# Side-chain edits in an antibody Fv modelled against Immunity protein 27

Target, Immunity protein 27 of a polymorphic toxin system from Pseudomonadota: MNRKPNIKEAVLIGNWIEKDGSVIQDSVCEQIQWLIDSYFKLIDVNGNNWSALYKNPDDGSYWELTYPKSHMHGGGPPTLQRISEDEAYNRYNVGSSQ

Starting antibody Fv: VH: QVQLVESGPGRVKPSQTLSLTCTVSGDSISKSFYTYNWIRQPAGKELEWIGRINQYETTEYNPSLKSRVTISVDRSKNEFSLTLNSVTAADTAVYFCGRALGFTQIQYWGQGTLVTVSS VL: AIQMTQSPSTLSASVGDRVTITCRASQDIDDDLAWYQQKPGKAPKLLIYDADKLLSGVPTRFSGSGSGTEFTLTISSLQPDDFASYYCQQHDDGITFGRGTKVEIK

Predicted structure:
């Protein structure tokens, strides 16, 4: 889905679903994918836990991509969640963005 | 719709570097939420996962191979690649590339390419 | 690394037989387990994901069960097309395959 978060949305929780013999992403995953691939700006990637930080160019808000349903750090679908500026600075190298 | 095709030399000499490329068609390798995997299988033997890479070029390798393995992406060609250093006869196998949604099961597989390590 | 112990390595069966293949994980992997079928010269084909969810288009004689550390693949009535090798795969931490089970005609 190609749409921006409304003002009430602070978290987008995706799921994997099965359709026509394939495991695919649901509509929330498609929205997250469009946001991070086409609209939000990538700030930093944490390769240790497969997470990433993005910035909404319209309002400057920080959004974190994670995979929280994983038992270890495999298997789960994505969640894109707004986090505070303090959380972003604590978890990521915000000053190194290009 | 998504197709993966392995390519590279069929024969590599011992102590040299094995290099393979997987060409992805029907979808962009730059899209989020996919991992791109290399897997190998010696003739009549077990499947062995080699490693994976995502859209951020974050990698994870099988610990038994980690010291010799590099996986990389070429977004302009819609490809990802495997480099395995210092090969021996034990590295002779059919090599598959594969795509998974996130960290789940590999659902799309290439047809496989045989690599023989011999003098 | 998570080890997957798959048994038996080879299984001789006749058409119509009930076939059971097991995988044991060295630690709790929840339901992060898939089953594949592989025929000679071909890539593995996914049958079951999340331990017990059958992909659409896969014959209903295939079923999966288990969670945690013990998993089974069952073929309720073996058909000629089912003589193949079968692999389990965990994806809880990295990827590990079981060693495979070759189902042969008796």
């Amino acid at each position: 889905m190609n749409r921006k978060p409304n003002i009430k949305e602070a978290v987008l929780i995706g799921n994997w679903i099965e359709k026509d013999g394939s495991v695919i992403q649901d509509s929330v995953c498609e929205q997250i994918q469009w946001l991070i691939d086409s609209y939000f700006k990538l700030i930093d990637v944490n390769g240790n836990n497969w997470s990433a930080l993005y910035k909404n160019p319209d309002d400057g808000s920080y959004w974190e991509l994670t995979y929280p349903k994983s038992h270890m750090h495999g298997g789960g679908p994505p969640t894109l969640q707004r986090i505070s500026e303090d959380e972003a600075y604590n978890r990521y190298n915000v000053g190194s963005s290009q | 719709q998504v197709q993966l095709v392995e390519s590279g030399p069929g024969r590599v000499k011992p102590s040299q570097t094995l290099s393979l490329t997987c060409t992805v068609s029907g979808d962009s390798i730059s899209k989020s939420f996919y991992t791109y995997n290399w897997i190998r299988q010696p003739a009549g033997k077990e499947l062995e996962w080699i490693g994976r890479i995502n859209q951020y070029e974050t990698t994870e390798y099988n610990p038994s191979l980690k010291s010799r393995v590099t996986i990389s992406v070429d977004r302009s060609k819609n490809e990802f690649s495997l480099t395995l250093n210092s090969v021996t006869a034990a590295d002779t196998a059919v090599y598959f590339c594969g795509r998974a949604l996130g960290f789940t099961q590999i659902q799309y597989w290439g047809q496989g390419t045989l690599v023989t390590v011999s003098s | 690394a998570i080890q997957m112990t798959q048994s038996p390595s080879t299984l001789s069966a006749s058409v119509g037989d009930r076939v059971t293949i097991t995988c044991r994980a060295s630690q709790d992997i929840d339901d992060d387990l898939a089953w594949y079928q592989q025929k000679p010269g071909k890539a593995p084909k996914l049958l079951i994901y999340d331990a017990d969810k059958l992909l659409s288009g896969v014959p209903t004689r295939f079923s999966g069960s288990g969670s945690g550390t013990e998993f089974t693949l069952t073929i309720s009535s073996l058909q000629p097309d089912d003589f193949a090798s079968y692999y389990c795969q965990q994806h809880d931490d990295g990827i590990t395959f079981g060693r495979g089970t070759k189902v042969e005609i008796k």

The site included a helical stretch carrying Gln33, Ile36 and Asp37, strands bearing Trp16, Val23, Leu42, Val45, Trp50 and Tyr54, and a loop running from His71 to Gly75. Binder residues are marked VH or VL, and unmarked residues belong to the target. Numbering is sequential along each chain and follows no antibody scheme.

All structures and outcomes were computed predictions, and none was checked by experiment. Each mutant was made from and compared with the template, meaning the best design up to that point.

## CDR-H1 and the base of CDR-H3

Lysine in place of VH Ser30 left the ranking essentially unchanged, and the edit was not kept. Both side chains only grazed Asp37. Lysine could in principle pair with that carboxylate, but no salt bridge appeared in the model.

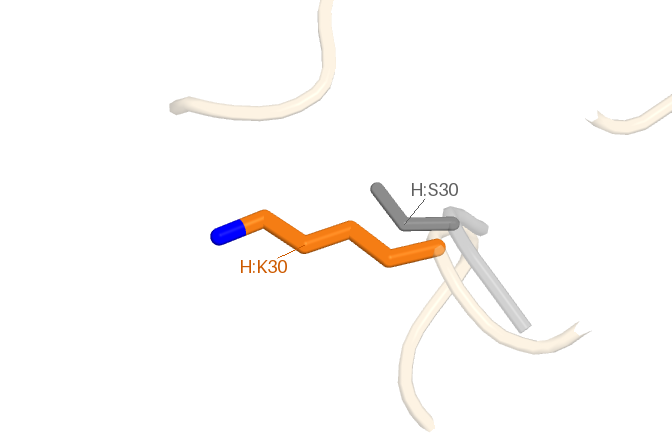
Lysine in place of VH Ser30, with no target residue near enough to draw; close-ups show the old side chain in gray, the new one in orange and target residues in blue. Dashes in these pictures mark polar contacts in a single prediction; the text goes by what most predictions agree on, which may be fewer bonds.

A mutant with threonine in place of VH Ser32 and valine in place of VH Phe33 ranked level with the template and was set aside. The serine had hydrogen-bonded to Gln33 and Asp37, whereas threonine kept only the backbone bond to Gln33 and the contact with Ile36. The phenylalanine had lain among Trp16, Cys29, Ile32, Gln33, Ile36, Leu65 and Pro78. Valine packed only against Trp16 and Gln25, with a backbone bond to Gln33. New contacts from VH Arg52 to Trp50 and from VH Gln55 to Asp37 may have offset these losses.

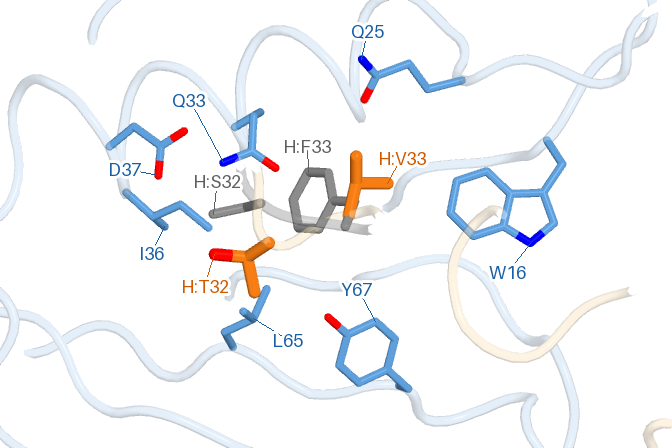
Threonine in place of VH Ser32 and valine in place of VH Phe33, with Trp16, Gln25, Gln33, Ile36 and Asp37.

Methionine in place of VH Tyr34, together with alanine in place of VH Leu101, was predicted to weaken binding greatly, and both were dropped. VH position 34 made little contact with either side chain. In CDR-H3, leucine had covered Trp16, Val23 and Ile24, while alanine reached only Trp16. VH Ser32 also lost its hold on Ile36 and Asp37. This mutant alone could not divide the loss between the edits.

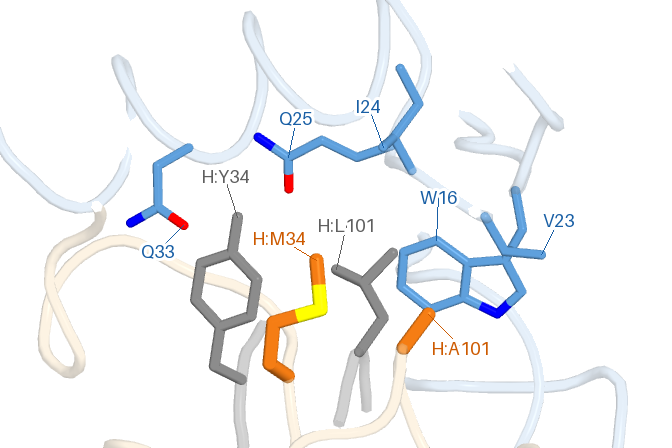
Methionine in place of VH Tyr34 and alanine in place of VH Leu101, with Trp16, Val23, Ile24, Gln25 and Gln33.

## CDR-H3 and the edges of the site

Arginine in place of VH Glu60 and glutamine in place of VL Asp30 together made no appreciable difference to the ranking, so the template stood. The glutamate in CDR-H2 had rested against Trp50, but arginine found no stable partner. The glutamine in CDR-L1 stayed against His71 and added a hydrogen bond to it. Either both changes mattered little or they cancelled.

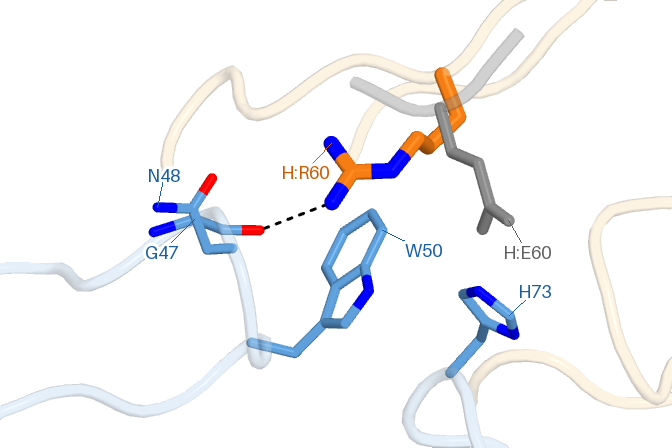
Arginine in place of VH Glu60, with Gly47, Asn48, Trp50 and His73.

With alanine in place of VH Leu101 as its only edit, the next mutant ranked far lower and was discarded. Contact with Val23 and Ile24 again disappeared, and VH Ser32 lost its hydrogen bonds to Gln33 and Asp37. This edit was thus sufficient for a large loss without the change at VH position 34. A methyl group was probably too short to cover the hydrophobic strand surface, and the gap may have unsettled neighbouring CDR-H1.

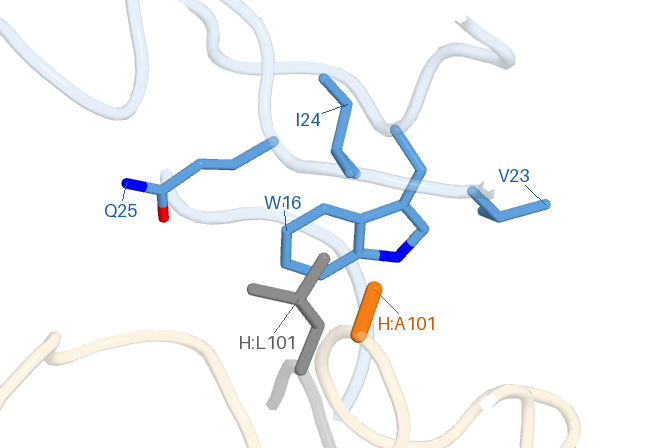
Alanine in place of VH Leu101, with Trp16, Val23, Ile24 and Gln25.

Predicted binding held steady with leucine in place of VH Phe103 and phenylalanine in place of VH Tyr108, and neither edit was retained. The ring at VH position 103 had spanned Trp50, His73, Gly74 and Gly75, of which leucine kept Trp50 and Gly75. VH position 108 only brushed Ser22, with or without its hydroxyl. In this pairing, a smaller nonpolar group appeared adequate beside Trp50.

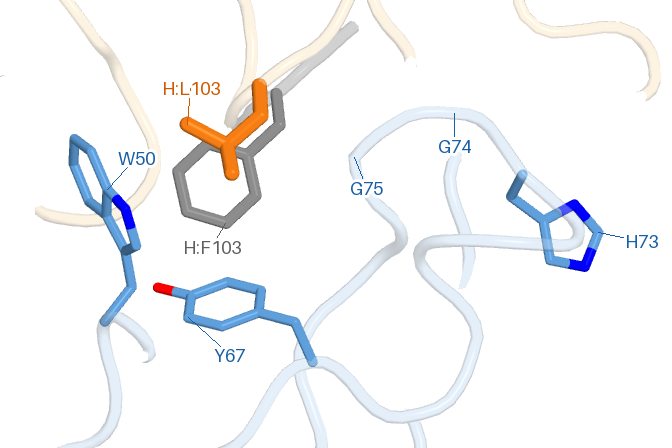
Leucine in place of VH Phe103, with Trp50, Tyr67, His73, Gly74 and Gly75.

Phenylalanine in place of VL Leu55 also ranked alongside the template and was not adopted. The leucine in CDR-L2 had packed against Glu18 and Gly21, but the larger ring only skimmed Gly21 and Ser22. VH Gln107 lost its hydrogen bond to the Val23 backbone, while VL Tyr49 gained one to Glu18. The extra bulk seemed to redistribute contacts without net benefit.

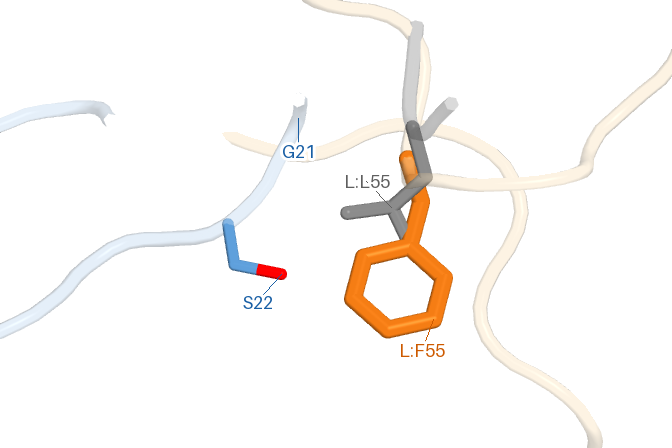
Phenylalanine in place of VL Leu55, with Gly21 and Ser22 and with the old binder overlaid on the new pose.

Tyrosine in place of VH Glu60 had no evident effect on predicted binding and was left behind. Like arginine, it failed to keep the contact with Trp50, even though aromatic rings can stack. With acidic, basic and aromatic residues all tolerated, this position probably contributed little.

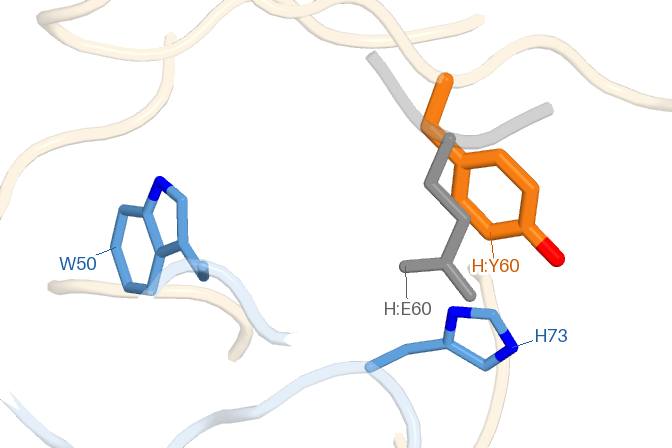
Tyrosine in place of VH Glu60, with Trp50 and His73.

## The heavy-chain loops along the helix and strands

Serine in place of VH Lys31 ranked lower, and the lysine stayed. It had touched Gln33 and Asp37 only lightly, and serine retained just the light touch on Gln33. The adjacent VH Ser32 lost its backbone hydrogen bond to Asp37. A positive charge near that acidic residue may have helped position the loop, although the direct contacts were too sparse to establish this.

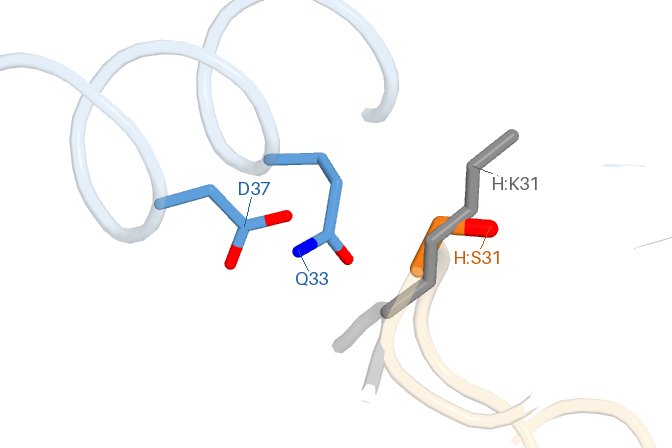
Serine in place of VH Lys31, with Gln33 and Asp37.

Phenylalanine in place of VH Ser32 was predicted to weaken binding and was rejected. The ring packed against Gln33 and Ile36, and the backbone bonded to Gln25 and Gln33, but the hydrogen bonds to Asp37 were gone. VH Tyr56 also lost its packing against Leu42 and Tyr54. Since threonine had given up Asp37 in a mutant that held its rank, the bulk of the ring may have mattered as much as the missing bonds.

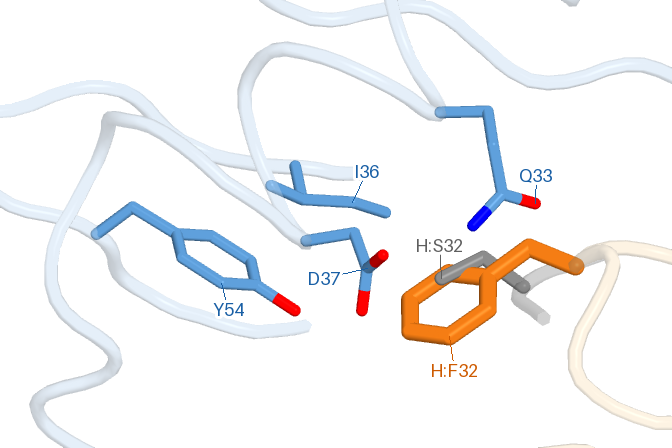
Phenylalanine in place of VH Ser32, with Gln33, Ile36, Asp37 and Tyr54.

The mutant with phenylalanine in place of VH Tyr56 ranked higher and became the template. This CDR-H2 ring remained against Leu42, Val45, Ala52 and Tyr54, while giving up the hydrogen bond to Tyr54 and the contact with Leu65. Elsewhere, VL Ser56 gained a bond to the Gly21 backbone. Burying a hydroxyl means stripping away its water, and in this largely nonpolar patch the bond to Tyr54 may not have repaid that cost.

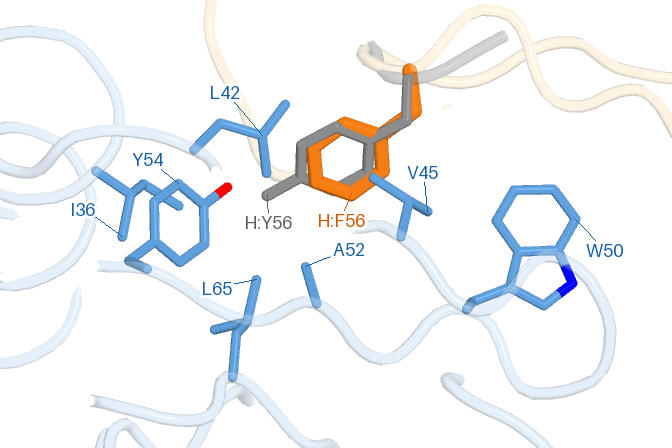
Phenylalanine in place of VH Tyr56, with Leu42, Val45, Ala52, Tyr54 and Leu65.

Isoleucine in place of VH Leu101, combined with leucine in place of VH Phe103, lowered the ranking, and the pair was dropped. Isoleucine still covered Trp16, Val23 and Ile24 and also reached Gln25. The new leucine left Trp50 for Met72, Gly74 and Gly75, forming a backbone hydrogen bond with Gly75. VH Ser32 meanwhile shifted away from Ile36 and Asp37 toward Gln25. Leucine at VH position 103 had been tolerated earlier, which cast suspicion on the branching of isoleucine, but the template differed and neither edit was isolated.

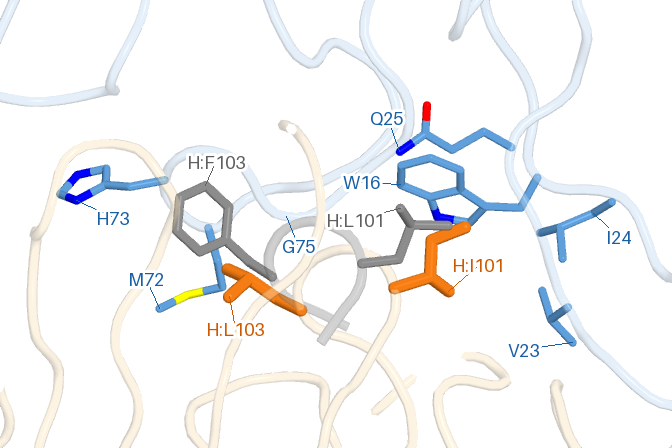
Isoleucine in place of VH Leu101 and leucine in place of VH Phe103, with Trp16, Val23, Ile24, Gln25, Met72 and Gly75.

Valine in place of VH Phe33, this time alone, ranked far below the template and was not carried forward. It retained Trp16 and made a backbone bond to Gln33, but no longer packed against Ile32, Gln33, Ile36, Leu65 or Pro78. VH Ser32 also lost Ile36 and Asp37. Valine probably underfilled this hydrophobic pocket. It had been tolerated alongside VH Thr32 on the earlier template, however, so its cost appeared to depend on context in a way the contacts did not fully explain.

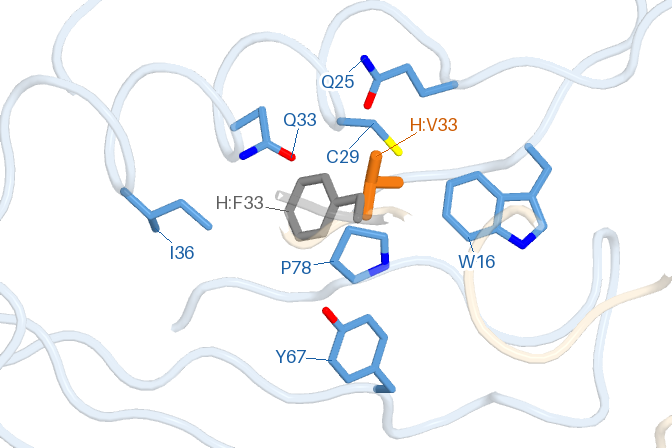
Valine in place of VH Phe33, with Trp16, Gln25, Gln33, Ile36, Tyr67 and Pro78.

## CDR-H2, CDR-H3 and CDR-L3 around Trp50 and the histidine loop

Tyrosine in place of VH Phe103 and valine in place of VL Asp93 were together predicted to strengthen binding, and both entered the template. Tyrosine kept the contacts with Trp50 and Gly74 and extended to Tyr67. In CDR-L3, the aspartate had touched His73, whereas valine packed against both His73 and Met72. The longer aromatic side chain and a nonpolar partner for methionine were both plausible sources of the gain, and their shares were not separated.

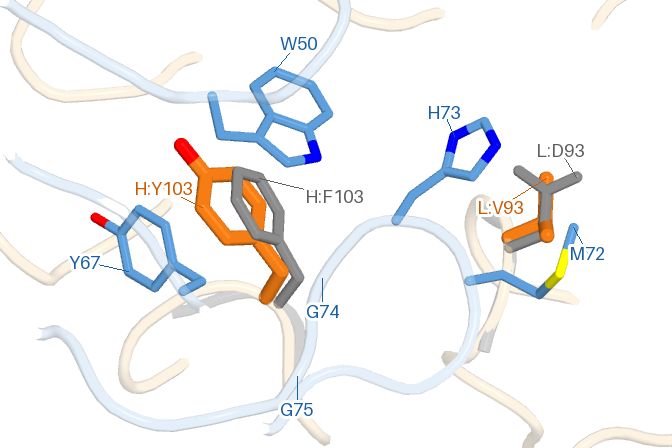
Tyrosine in place of VH Phe103 and valine in place of VL Asp93, with Trp50, Tyr67, Met72, His73 and Gly74.

A lower rank followed from asparagine in place of VH Phe56 with leucine in place of VH Tyr103, so both rings were retained. Asparagine hydrogen-bonded to Tyr54 but packed only against Val45, leaving Leu42 and Ala52. Leucine kept Trp50 while losing Tyr67 and Gly74. Reduced surface coverage at either position could have accounted for the decline, and the restored bond to Tyr54 did not prevent it.

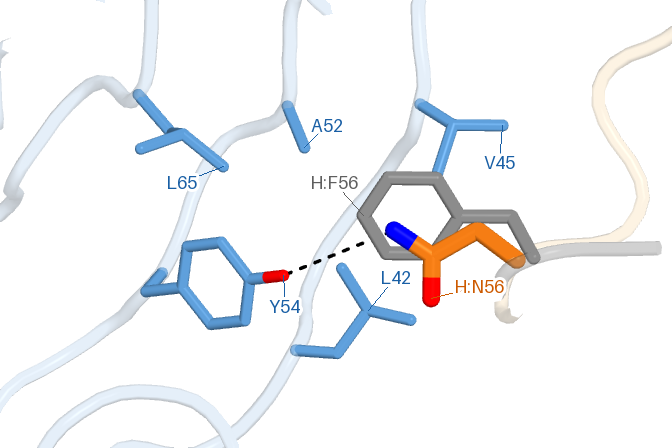
Asparagine in place of VH Phe56, with Leu42, Val45, Ala52, Tyr54 and Leu65.

Tyrosine in place of VH Phe56 and lysine in place of VL Asp92 were predicted to weaken binding sharply, and the template was kept. Tyrosine packed as phenylalanine had and regained the bond to Tyr54. In the template, the aspartate had hydrogen-bonded to His71 and to the backbones of Met72 and His73. Lysine made no lasting contact, and neighbouring VL Val93 also came away from Met72 and His73. Tyrosine was already the less favored ring, but the size of the drop and the detachment of CDR-L3 suggested that the charge reversal contributed as well.

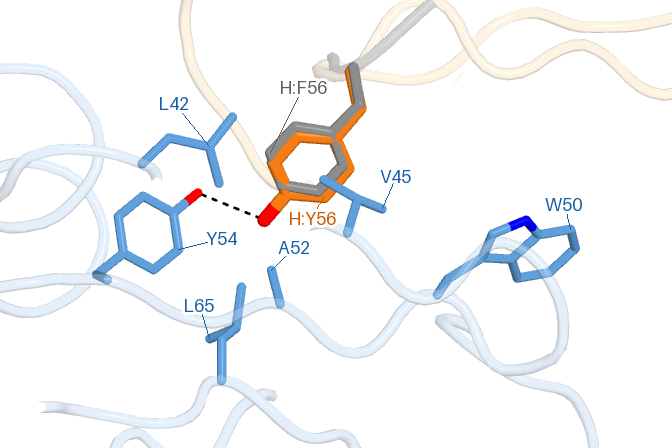
Tyrosine in place of VH Phe56, with Leu42, Val45, Trp50, Ala52, Tyr54 and Leu65.

Aspartate in place of VH Asn54 ranked higher and was taken into the template. The asparagine had been in only marginal contact with Trp50, and the aspartate had no consistent target partner. Elsewhere, VH Phe33 added contacts with Gln25 and Tyr67, while VH Glu60 left Trp50. The direct contacts did not explain the gain, which may have arisen from a change in loop positioning.

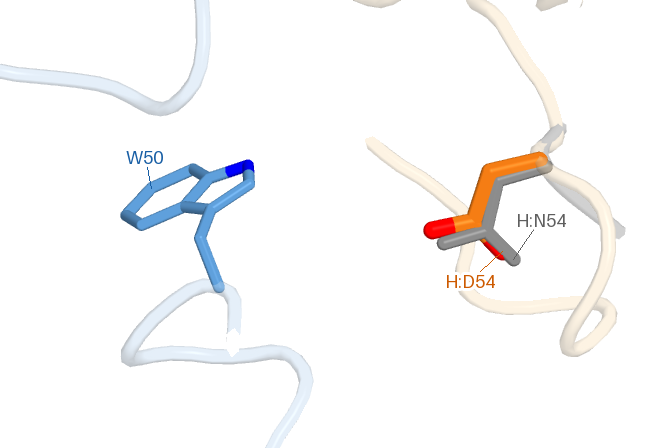
Aspartate in place of VH Asn54, with Trp50.

## The assembled interface

The best design overall carried VH Asp54, VH Phe56, VH Tyr103 and VL Val93. It ranked far higher than the starting Fv, and its interface was predicted with confidence.

Its sequence was: VH: QVQLVESGPGRVKPSQTLSLTCTVSGDSISKSFYTYNWIRQPAGKELEWIGRIDQFETTEYNPSLKSRVTISVDRSKNEFSLTLNSVTAADTAVYFCGRALGYTQIQYWGQGTLVTVSS VL: AIQMTQSPSTLSASVGDRVTITCRASQDIDDDLAWYQQKPGKAPKLLIYDADKLLSGVPTRFSGSGSGTEFTLTISSLQPDDFASYYCQQHDVGITFGRGTKVEIK

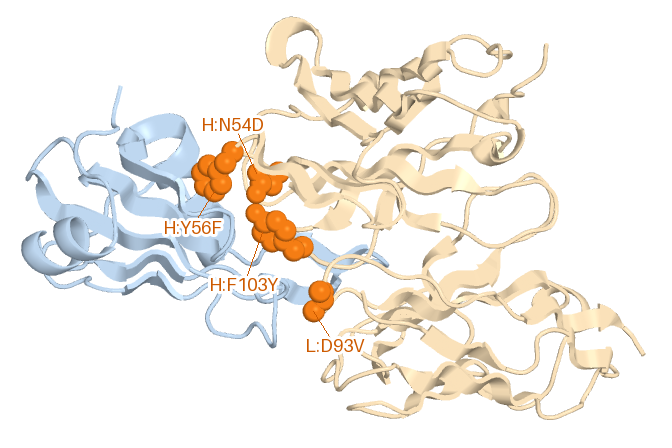
The whole final complex, with the target in pale blue, the binder in pale orange and the side chains that differ from the start as orange spheres.

The predictions favored nonpolar coverage of the target's hydrophobic patches. This meant phenylalanine at VH position 33 among Trp16, Ile32, Ile36, Leu65 and Pro78, leucine at VH position 101 over Trp16, Val23 and Ile24, and a ring without a hydroxyl at VH position 56 against Leu42, Val45, Ala52 and Tyr54. Tyrosine at VH position 103, beside Trp50 and Tyr67, and valine at VL position 93, against Met72 and His73, were favored as a pair.

Around this core, the models preferred lysine at VH position 31, a small hydroxyl-bearing residue at VH position 32 facing Gln33 and Asp37, and aspartate at VH position 54. VL Asp92 supplied the hydrogen bonds to the histidine loop. Edits at VH positions 30 and 60 and VL position 55 offered no gain. The predictions argued against shrinking VH Leu101 or VH Phe33 on its own, adding bulk at VH position 32, placing a polar group at VH position 56 and, less certainly, reversing the charge at VL position 92.